Target, a SPOR domain-containing protein from Rhodobacterales (possibly a single domain of it): MQDVDPDTIPAGTRLVQLGAYDSPDVAKQEWDRLAARFGDYLAGKSRVIQLAESGGRNFYRLRAMGFADINDSRRFCSALVAERAECIPVSAK

Starting binder, a nanobody of 118 residues, numbered sequentially rather than by an antibody scheme: QVQLQESGGGLVQAGGSLRLSCAGSGRFSDSFSIAWFRQAPGKEREFVSSIYWFSGRAVYRDSVKGRFTIARDNAANAVYLQMNSLKPEDTAVYYCAAEDFEDDELYWGQGTQVTVSS

The site on the target spans a helical patch (R74, C77, S78, V81), strand residues including S54, F59, R61, R63 and I88 to S91, and K93 in the tail. All structures and binding effects here are computed predictions, with no experimental measurement behind them.

In the starting binder, D30 of CDR1 forms a salt bridge with target R74 and rests on P89. In CDR2, Y52 lies against target I88, F54 against R74, C77 and P89, and S55 against V81. In CDR3, F101 touches target I88 and hydrogen-bonds through its backbone to R61 and R63, E102 meets V90, S91 and K93, and D104 pairs with R61.

Every mutation is made in the binder, and each trial is compared with the parent, the best design up to that point.

## Trial 1: S29L and Y52L

What happens with leucines from S29L in CDR1 and Y52L in CDR2? The pair is predicted to weaken binding greatly, and the parent stays. S29 has no consistent target contact, while Y52 lies against target I88. Leucine might fit I88 poorly or disturb CDR1, but the variant has no reliable pose to show which.

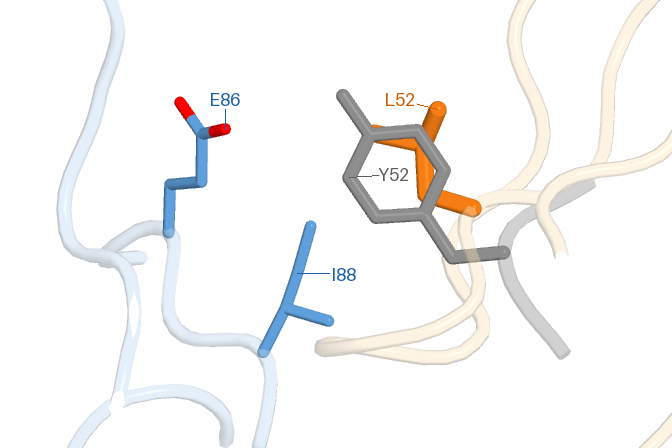
Y52L overlaid on the parent's pose near target E86 and I88, with the old side chain gray, the new one orange and target residues blue. These views use one predicted model apiece and draw its polar contacts as dashes; some don't hold up in repeat predictions, and the text doesn't count them.

## Trial 2: F54I and E102L

How does the binder take F54I in CDR2 together with E102L in CDR3? A large loss is predicted, so neither is kept. The mutations remove the ring lying on target R74, C77 and P89 and the glutamate that hydrogen-bonds to the backbone of S91. The model cannot place this variant confidently, and either change could be responsible.

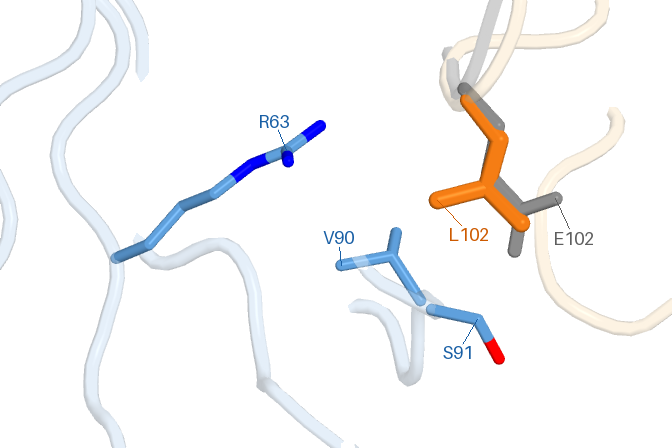
E102L overlaid on the parent's pose near target R63, V90 and S91.

## Trial 3: F54I

What does F54I do by itself? It is expected to reduce affinity sharply and is dropped. Isoleucine is still hydrophobic, yet no dependable pose remains. A flat phenyl ring probably covers target R74, C77 and P89 in a way that a shorter, branched side chain cannot.

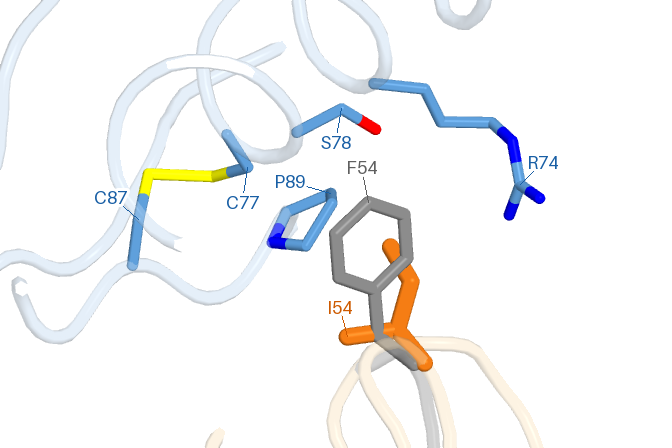
F54I overlaid on the parent's pose near target R74, C77, S78, C87 and P89.

## Trial 4: F101K and D104N

How do F101K and D104N, which make CDR3 more positive, affect binding? They bring a predicted gain, and this variant becomes the parent. K101 still touches target I88, though the backbone hydrogen bonds to R61 and R63 disappear. N104 trades the salt bridge with target R61 for a hydrogen bond and adds contact with S54, while binder E102 loses some hold on S91 and K93. The contacts give no clear reason for the gain, and neither mutation can claim it alone.

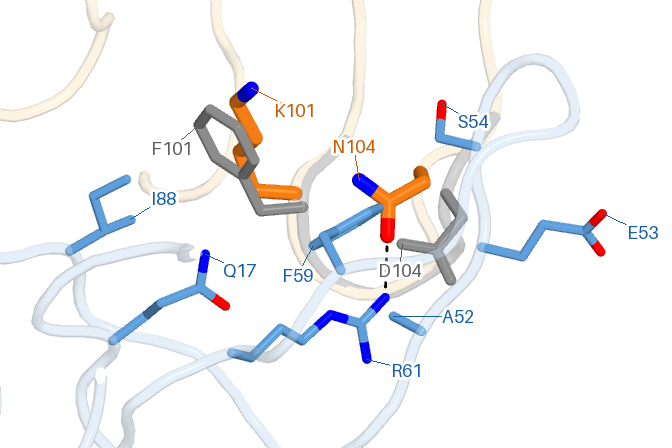
F101K and D104N with target Q17, A52, E53, S54, F59, R61 and I88.

## Trial 5: K101R

Can one positive side chain stand in for another in K101R? By the model, the variant is far less likely to bind, and lysine stays. K101 rests on target I88, whereas the arginine variant has no trustworthy pose. Charge alone is evidently not enough, and the broad guanidinium group may be hard to accommodate here.

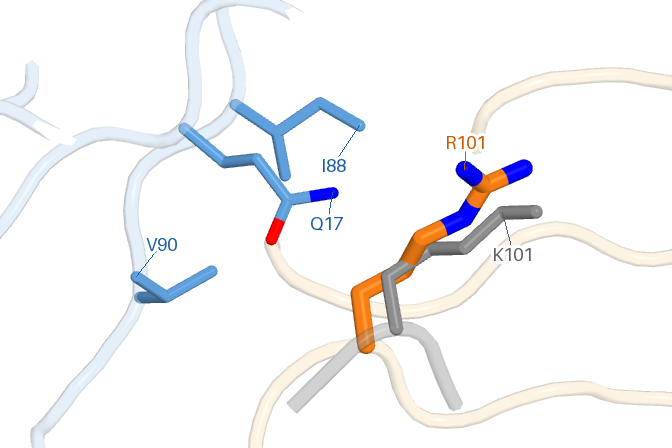
K101R with target Q17, I88 and V90.

## Trial 6: E99L and K101N

What follows when E99L and K101N remove opposite charges from CDR3? Predicted binding weakens greatly, leaving the parent in place. E99 only grazes target S54, and K101 lies against I88. Asparagine lacks lysine's long hydrocarbon stem, which may matter, but the pose is uncertain and E99L could also be the cause.

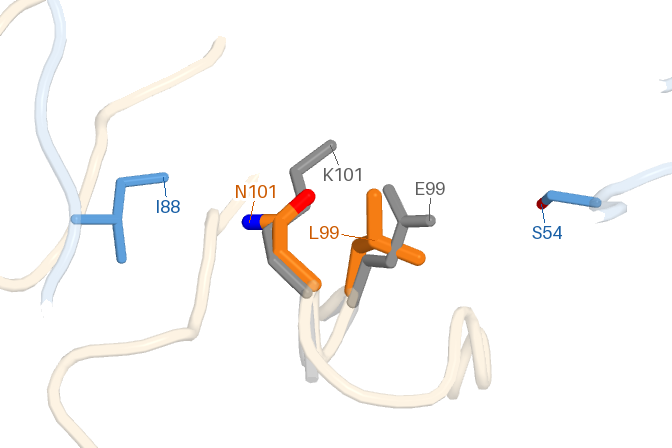
K101N and E99L overlaid on the parent's pose near target S54 and I88.

## Trial 7: E102S

What is the effect of shortening a CDR3 side chain with E102S? It is expected to enhance affinity and is carried forward. S102 gives up glutamate's contact with target V90 but keeps a hydrogen bond to the backbone of S91, gains a backbone hydrogen bond to R63 and touches K93. In CDR1, S31 now meets target V90, and D30 packs against R74. A small polar residue seems to let both loops settle closer.

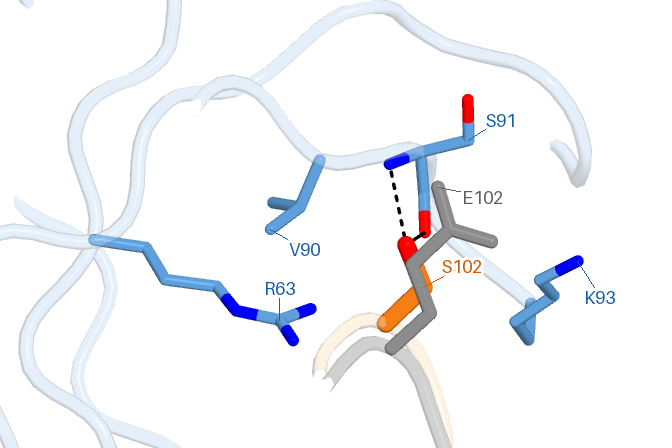
E102S with target R63, V90, S91 and K93.

## Trial 8: D30S and S55T

How do D30S in CDR1 and S55T in CDR2 fare? The predicted loss is large, and both are discarded. Serine cannot replace the salt bridge from D30 to target R74, and threonine adds a methyl group where S55 meets V81. Either could hurt, and no credible pose emerges to separate them.

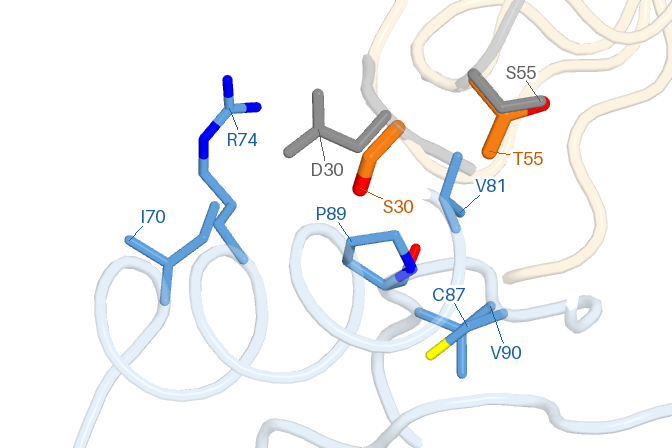
D30S and S55T overlaid on the parent's pose near target I70, R74, V81, C87, P89 and V90.

## Trial 9: S102T and N104Q

What if S102T and N104Q each add a carbon to CDR3? They are predicted to weaken binding substantially, so the parent stands. T102 keeps its contacts with target R63 and K93 and gains a backbone hydrogen bond to R61, but loses the bond to S91. Q104 leaves target S54 and R61 for F59, and binder D30 packs less against R74. These polar contacts appear sensitive to side-chain size.

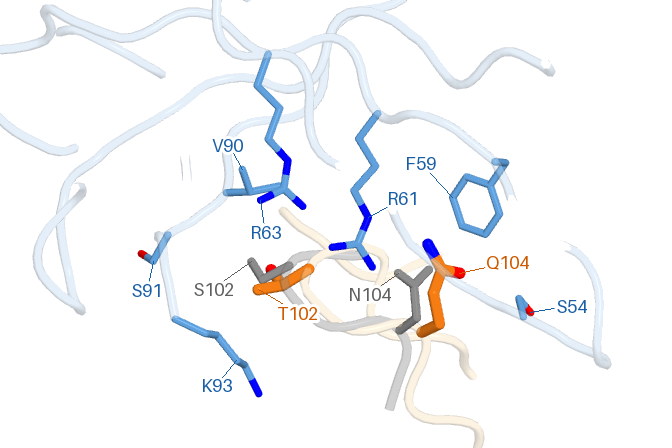
S102T and N104Q with target S54, F59, R61, R63, V90, S91 and K93.

## Trial 10: S31I and S55W

What comes of making two serines hydrophobic through S31I and S55W? The binder is much less likely to bind, by the model, and both serines stay. S31 in CDR1 touches target V90, and S55 in CDR2 touches V81. Valines suit nonpolar partners in principle, but the lack of a settled pose suggests that at least one replacement is too bulky.

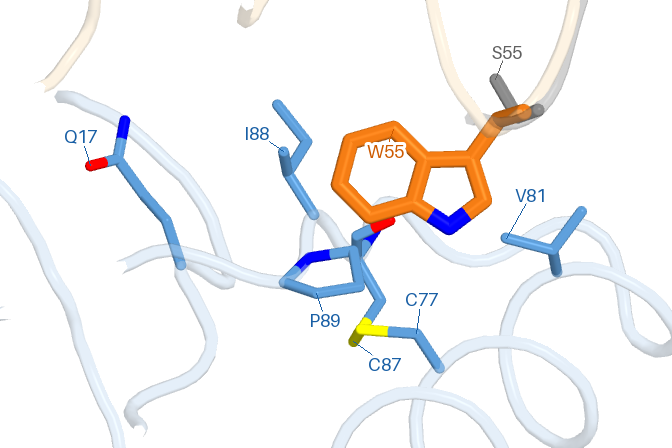
S55W overlaid on the parent's pose near target Q17, C77, V81, C87, I88 and P89.

## Trial 11: S31D

How does the interface respond to an acid at S31D? A steep drop in affinity is predicted, and the mutation is not kept. D31 still touches target V90, while its neighbor D30 loses packing against R74. These modest shifts do not explain the size of the loss, though holding a carboxylate against a valine may be costly.

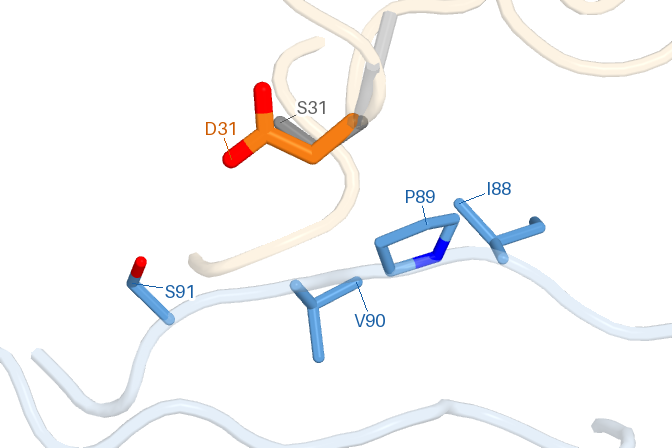
S31D with target I88, P89, V90 and S91.

## Trial 12: D30E and D100G

What do D30E in CDR1 and D100G in CDR3 do together? They are expected to reduce affinity greatly, and the parent is unchanged. D30E lengthens the acid that pairs with target R74, while D100G removes a side chain that only brushes K93. Glycine might loosen CDR3, but with no reliable pose the cause stays open.

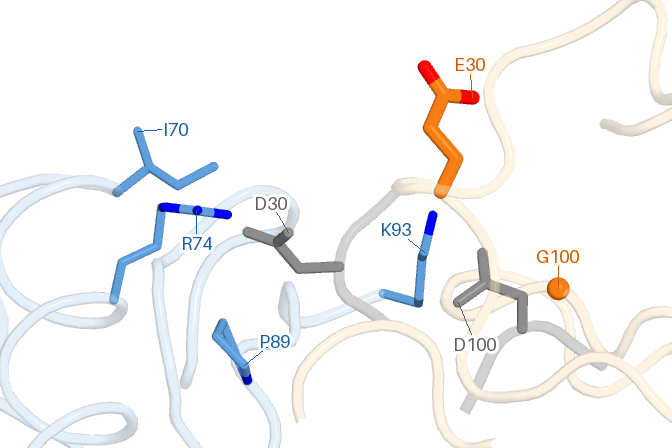
D30E and D100G overlaid on the parent's pose near target I70, R74, P89 and K93.

## Trial 13: Y52I and L106K

What results from Y52I in CDR2 with L106K in CDR3? The pair is predicted to strengthen binding and gives the new parent. I52 keeps the contact with target I88, so an aromatic ring is not required there. K106 skims target S54 and G55, where leucine has no lasting contact, and binder D30 loses packing against R74 while keeping its salt bridge. The contacts do not reveal which mutation helps.

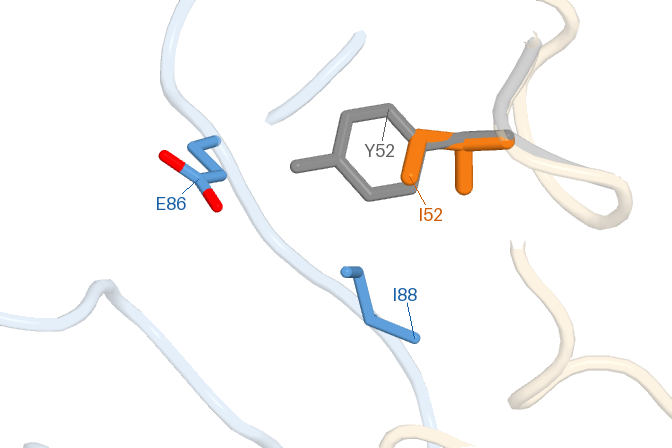
Y52I with target E86 and I88.

## Trial 14: K101F and N104D

What happens when K101F and N104D restore two starting residues? A loss is predicted, so K101 and N104 remain. F101 keeps the backbone hydrogen bond to target R63 and adds contact with I88, while D104 forms salt bridges with R61 and K93 but leaves S54. Meanwhile, binder S102 loses target R63 and K93, and D103 loses K93. The new salt bridges may come at the expense of the rest of the loop.

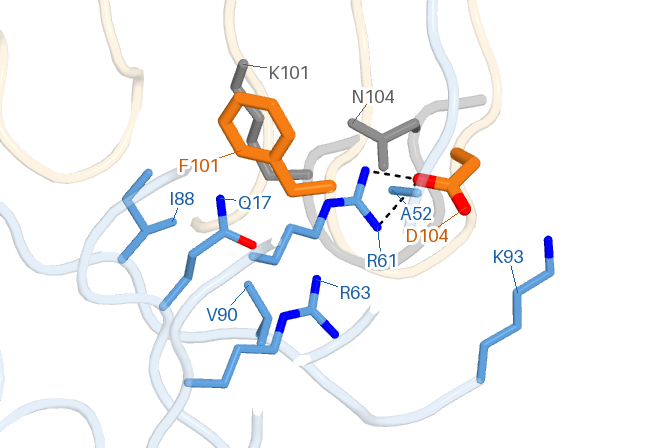
K101F and N104D with target Q17, A52, R61, R63, I88, V90 and K93.

## Trial 15: F54W and N104Y

How do the larger side chains of F54W and N104Y sit at this site? They give a large predicted loss and are set aside. W54 keeps target C77 and P89 but moves from R74 and S78 to V81, which binder S55 no longer touches. Y104 exchanges target S54 and R61 for F59, and binder S102 loses its bond to R63. Both rings appear to redirect contacts, so the blame cannot be divided.

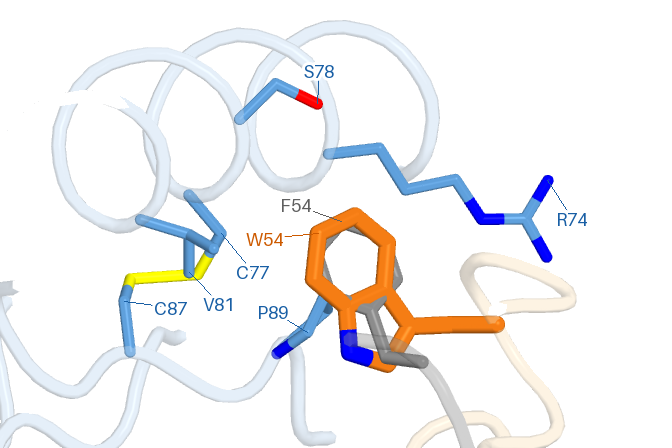
F54W with target R74, C77, S78, V81, C87 and P89.

## Trial 16: D30E and N104P

What is the outcome when D30E accompanies N104P? Binding is predicted to be much weaker, and the parent holds. E30 retains the salt bridge to target R74 and the contact with P89. P104 cannot donate a hydrogen bond and only grazes target E53 and R61, while binder S102 loses R63 and K93, and binder F54 loses S78. This points toward the proline, although D30E is never tested alone.

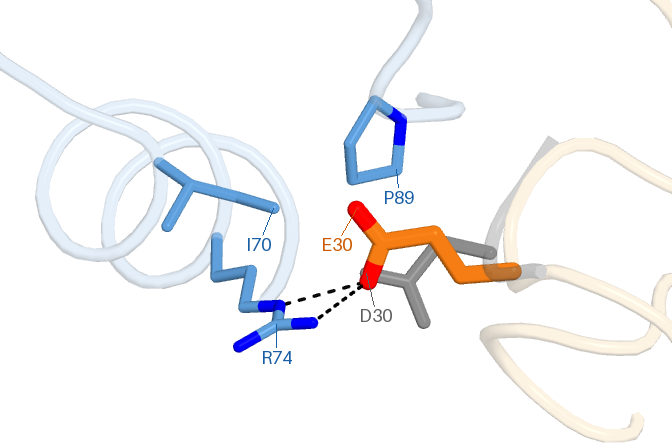
D30E with target I70, R74 and P89.

## Trial 17: S31M and I52V

What if S31M enlarges one side chain while I52V trims another? The model makes binding far less likely, and neither is adopted. Methionine may crowd target V90, which S31 touches, and valine may fall short of I88, which I52 reaches. Both are guesses, since the variant cannot be placed with confidence.

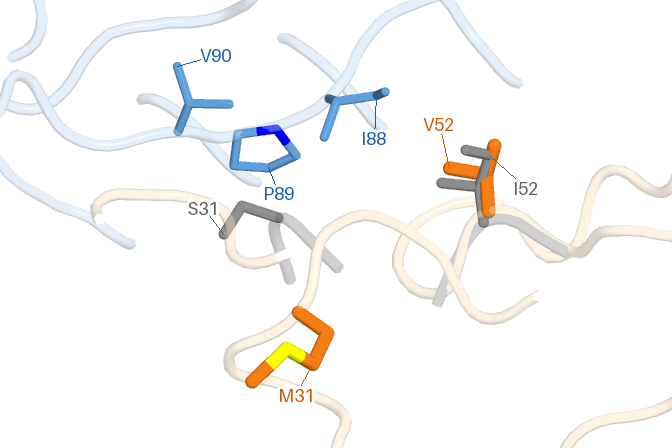
S31M and I52V overlaid on the parent's pose near target I88, P89 and V90.

## Trial 18: D30K and D103E

How do D30K in CDR1 and D103E in CDR3 change things? Affinity is expected to fall sharply, so both aspartates stay. D30K puts a positive charge where the parent pairs with target R74, while D103E lengthens an acid resting on K93. Repulsion from R74 is plausible, but there is no dependable pose to confirm it.

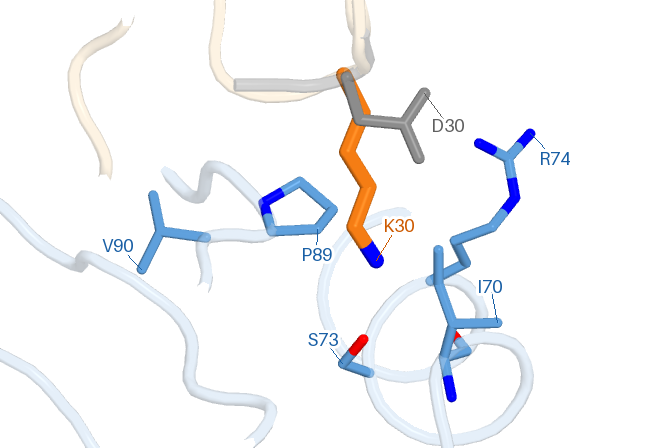
D30K overlaid on the parent's pose near target I70, S73, R74, P89 and V90.

## Trial 19: D30W and S55F

What do the aromatic rings of D30W and S55F bring? The result is a large predicted loss, and the parent is retained. Tryptophan removes the charge that pairs with target R74, and phenylalanine adds bulk where S55 meets V81. No convincing pose is found, and either mutation could be the reason.

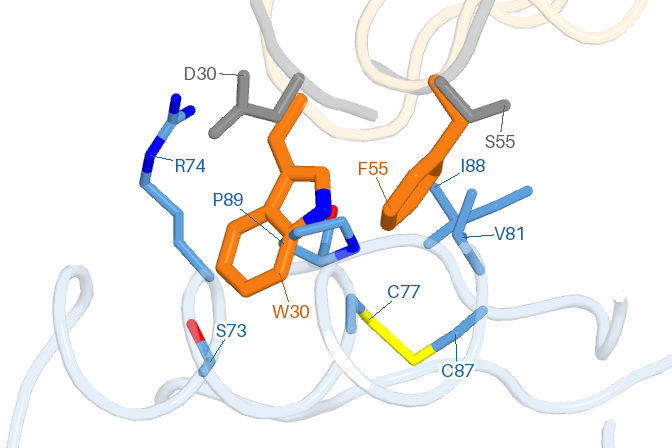
D30W and S55F overlaid on the parent's pose near target S73, R74, C77, V81, C87, I88 and P89.

## The best design and what the target wants

The best design comes from trial 13 and carries Y52I, F101K, E102S, D104N and L106K. Its modelled interface is confident, and it is predicted to bind far more strongly than the starting binder.

Final sequence: QVQLQESGGGLVQAGGSLRLSCAGSGRFSDSFSIAWFRQAPGKEREFVSSIIWFSGRAVYRDSVKGRFTIARDNAANAVYLQMNSLKPEDTAVYYCAAEDKSDNEKYWGQGTQVTVSS

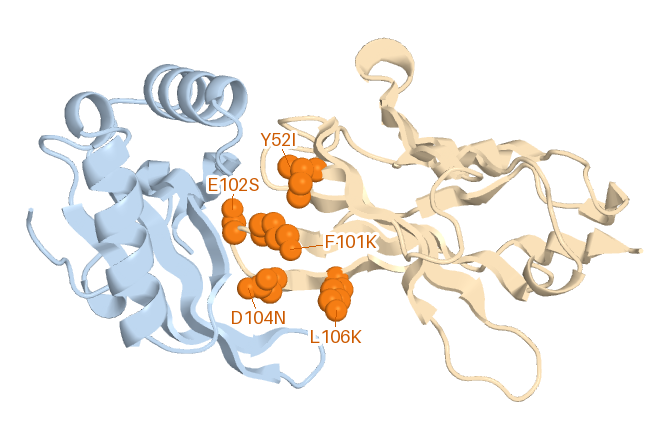
The final complex, with the target pale blue, the binder pale orange and side chains that differ from the start as orange spheres.

Around the target's helix, the predictions favor phenylalanine at binder position 54, covering R74, C77, S78 and P89, and aspartate at 30, pairing with R74. Isoleucine at 52 suits target I88, and serines at 31 and 55 suit V90 and V81.

Along the strands and tail, they favor a polar CDR3. Serine at 102 hydrogen-bonds to target S91 and, like K101, to R63 through its backbone. Asparagine at 104 meets target R61 and S54, E99 hydrogen-bonds to S54, and D103 rests on K93. Lysine at 106 is favored only in combination with I52.

The clearest things to avoid are F54I, K101R and S31D, each predicted to be very costly on its own. Replacing D30, enlarging S31 or S55, and putting glutamine, tyrosine or proline at 104 also look unfavorable, though all are tested only in pairs. Overall, the predictions favor one well-fitted aromatic ring flanked by compact contacts over added bulk or extra salt bridges.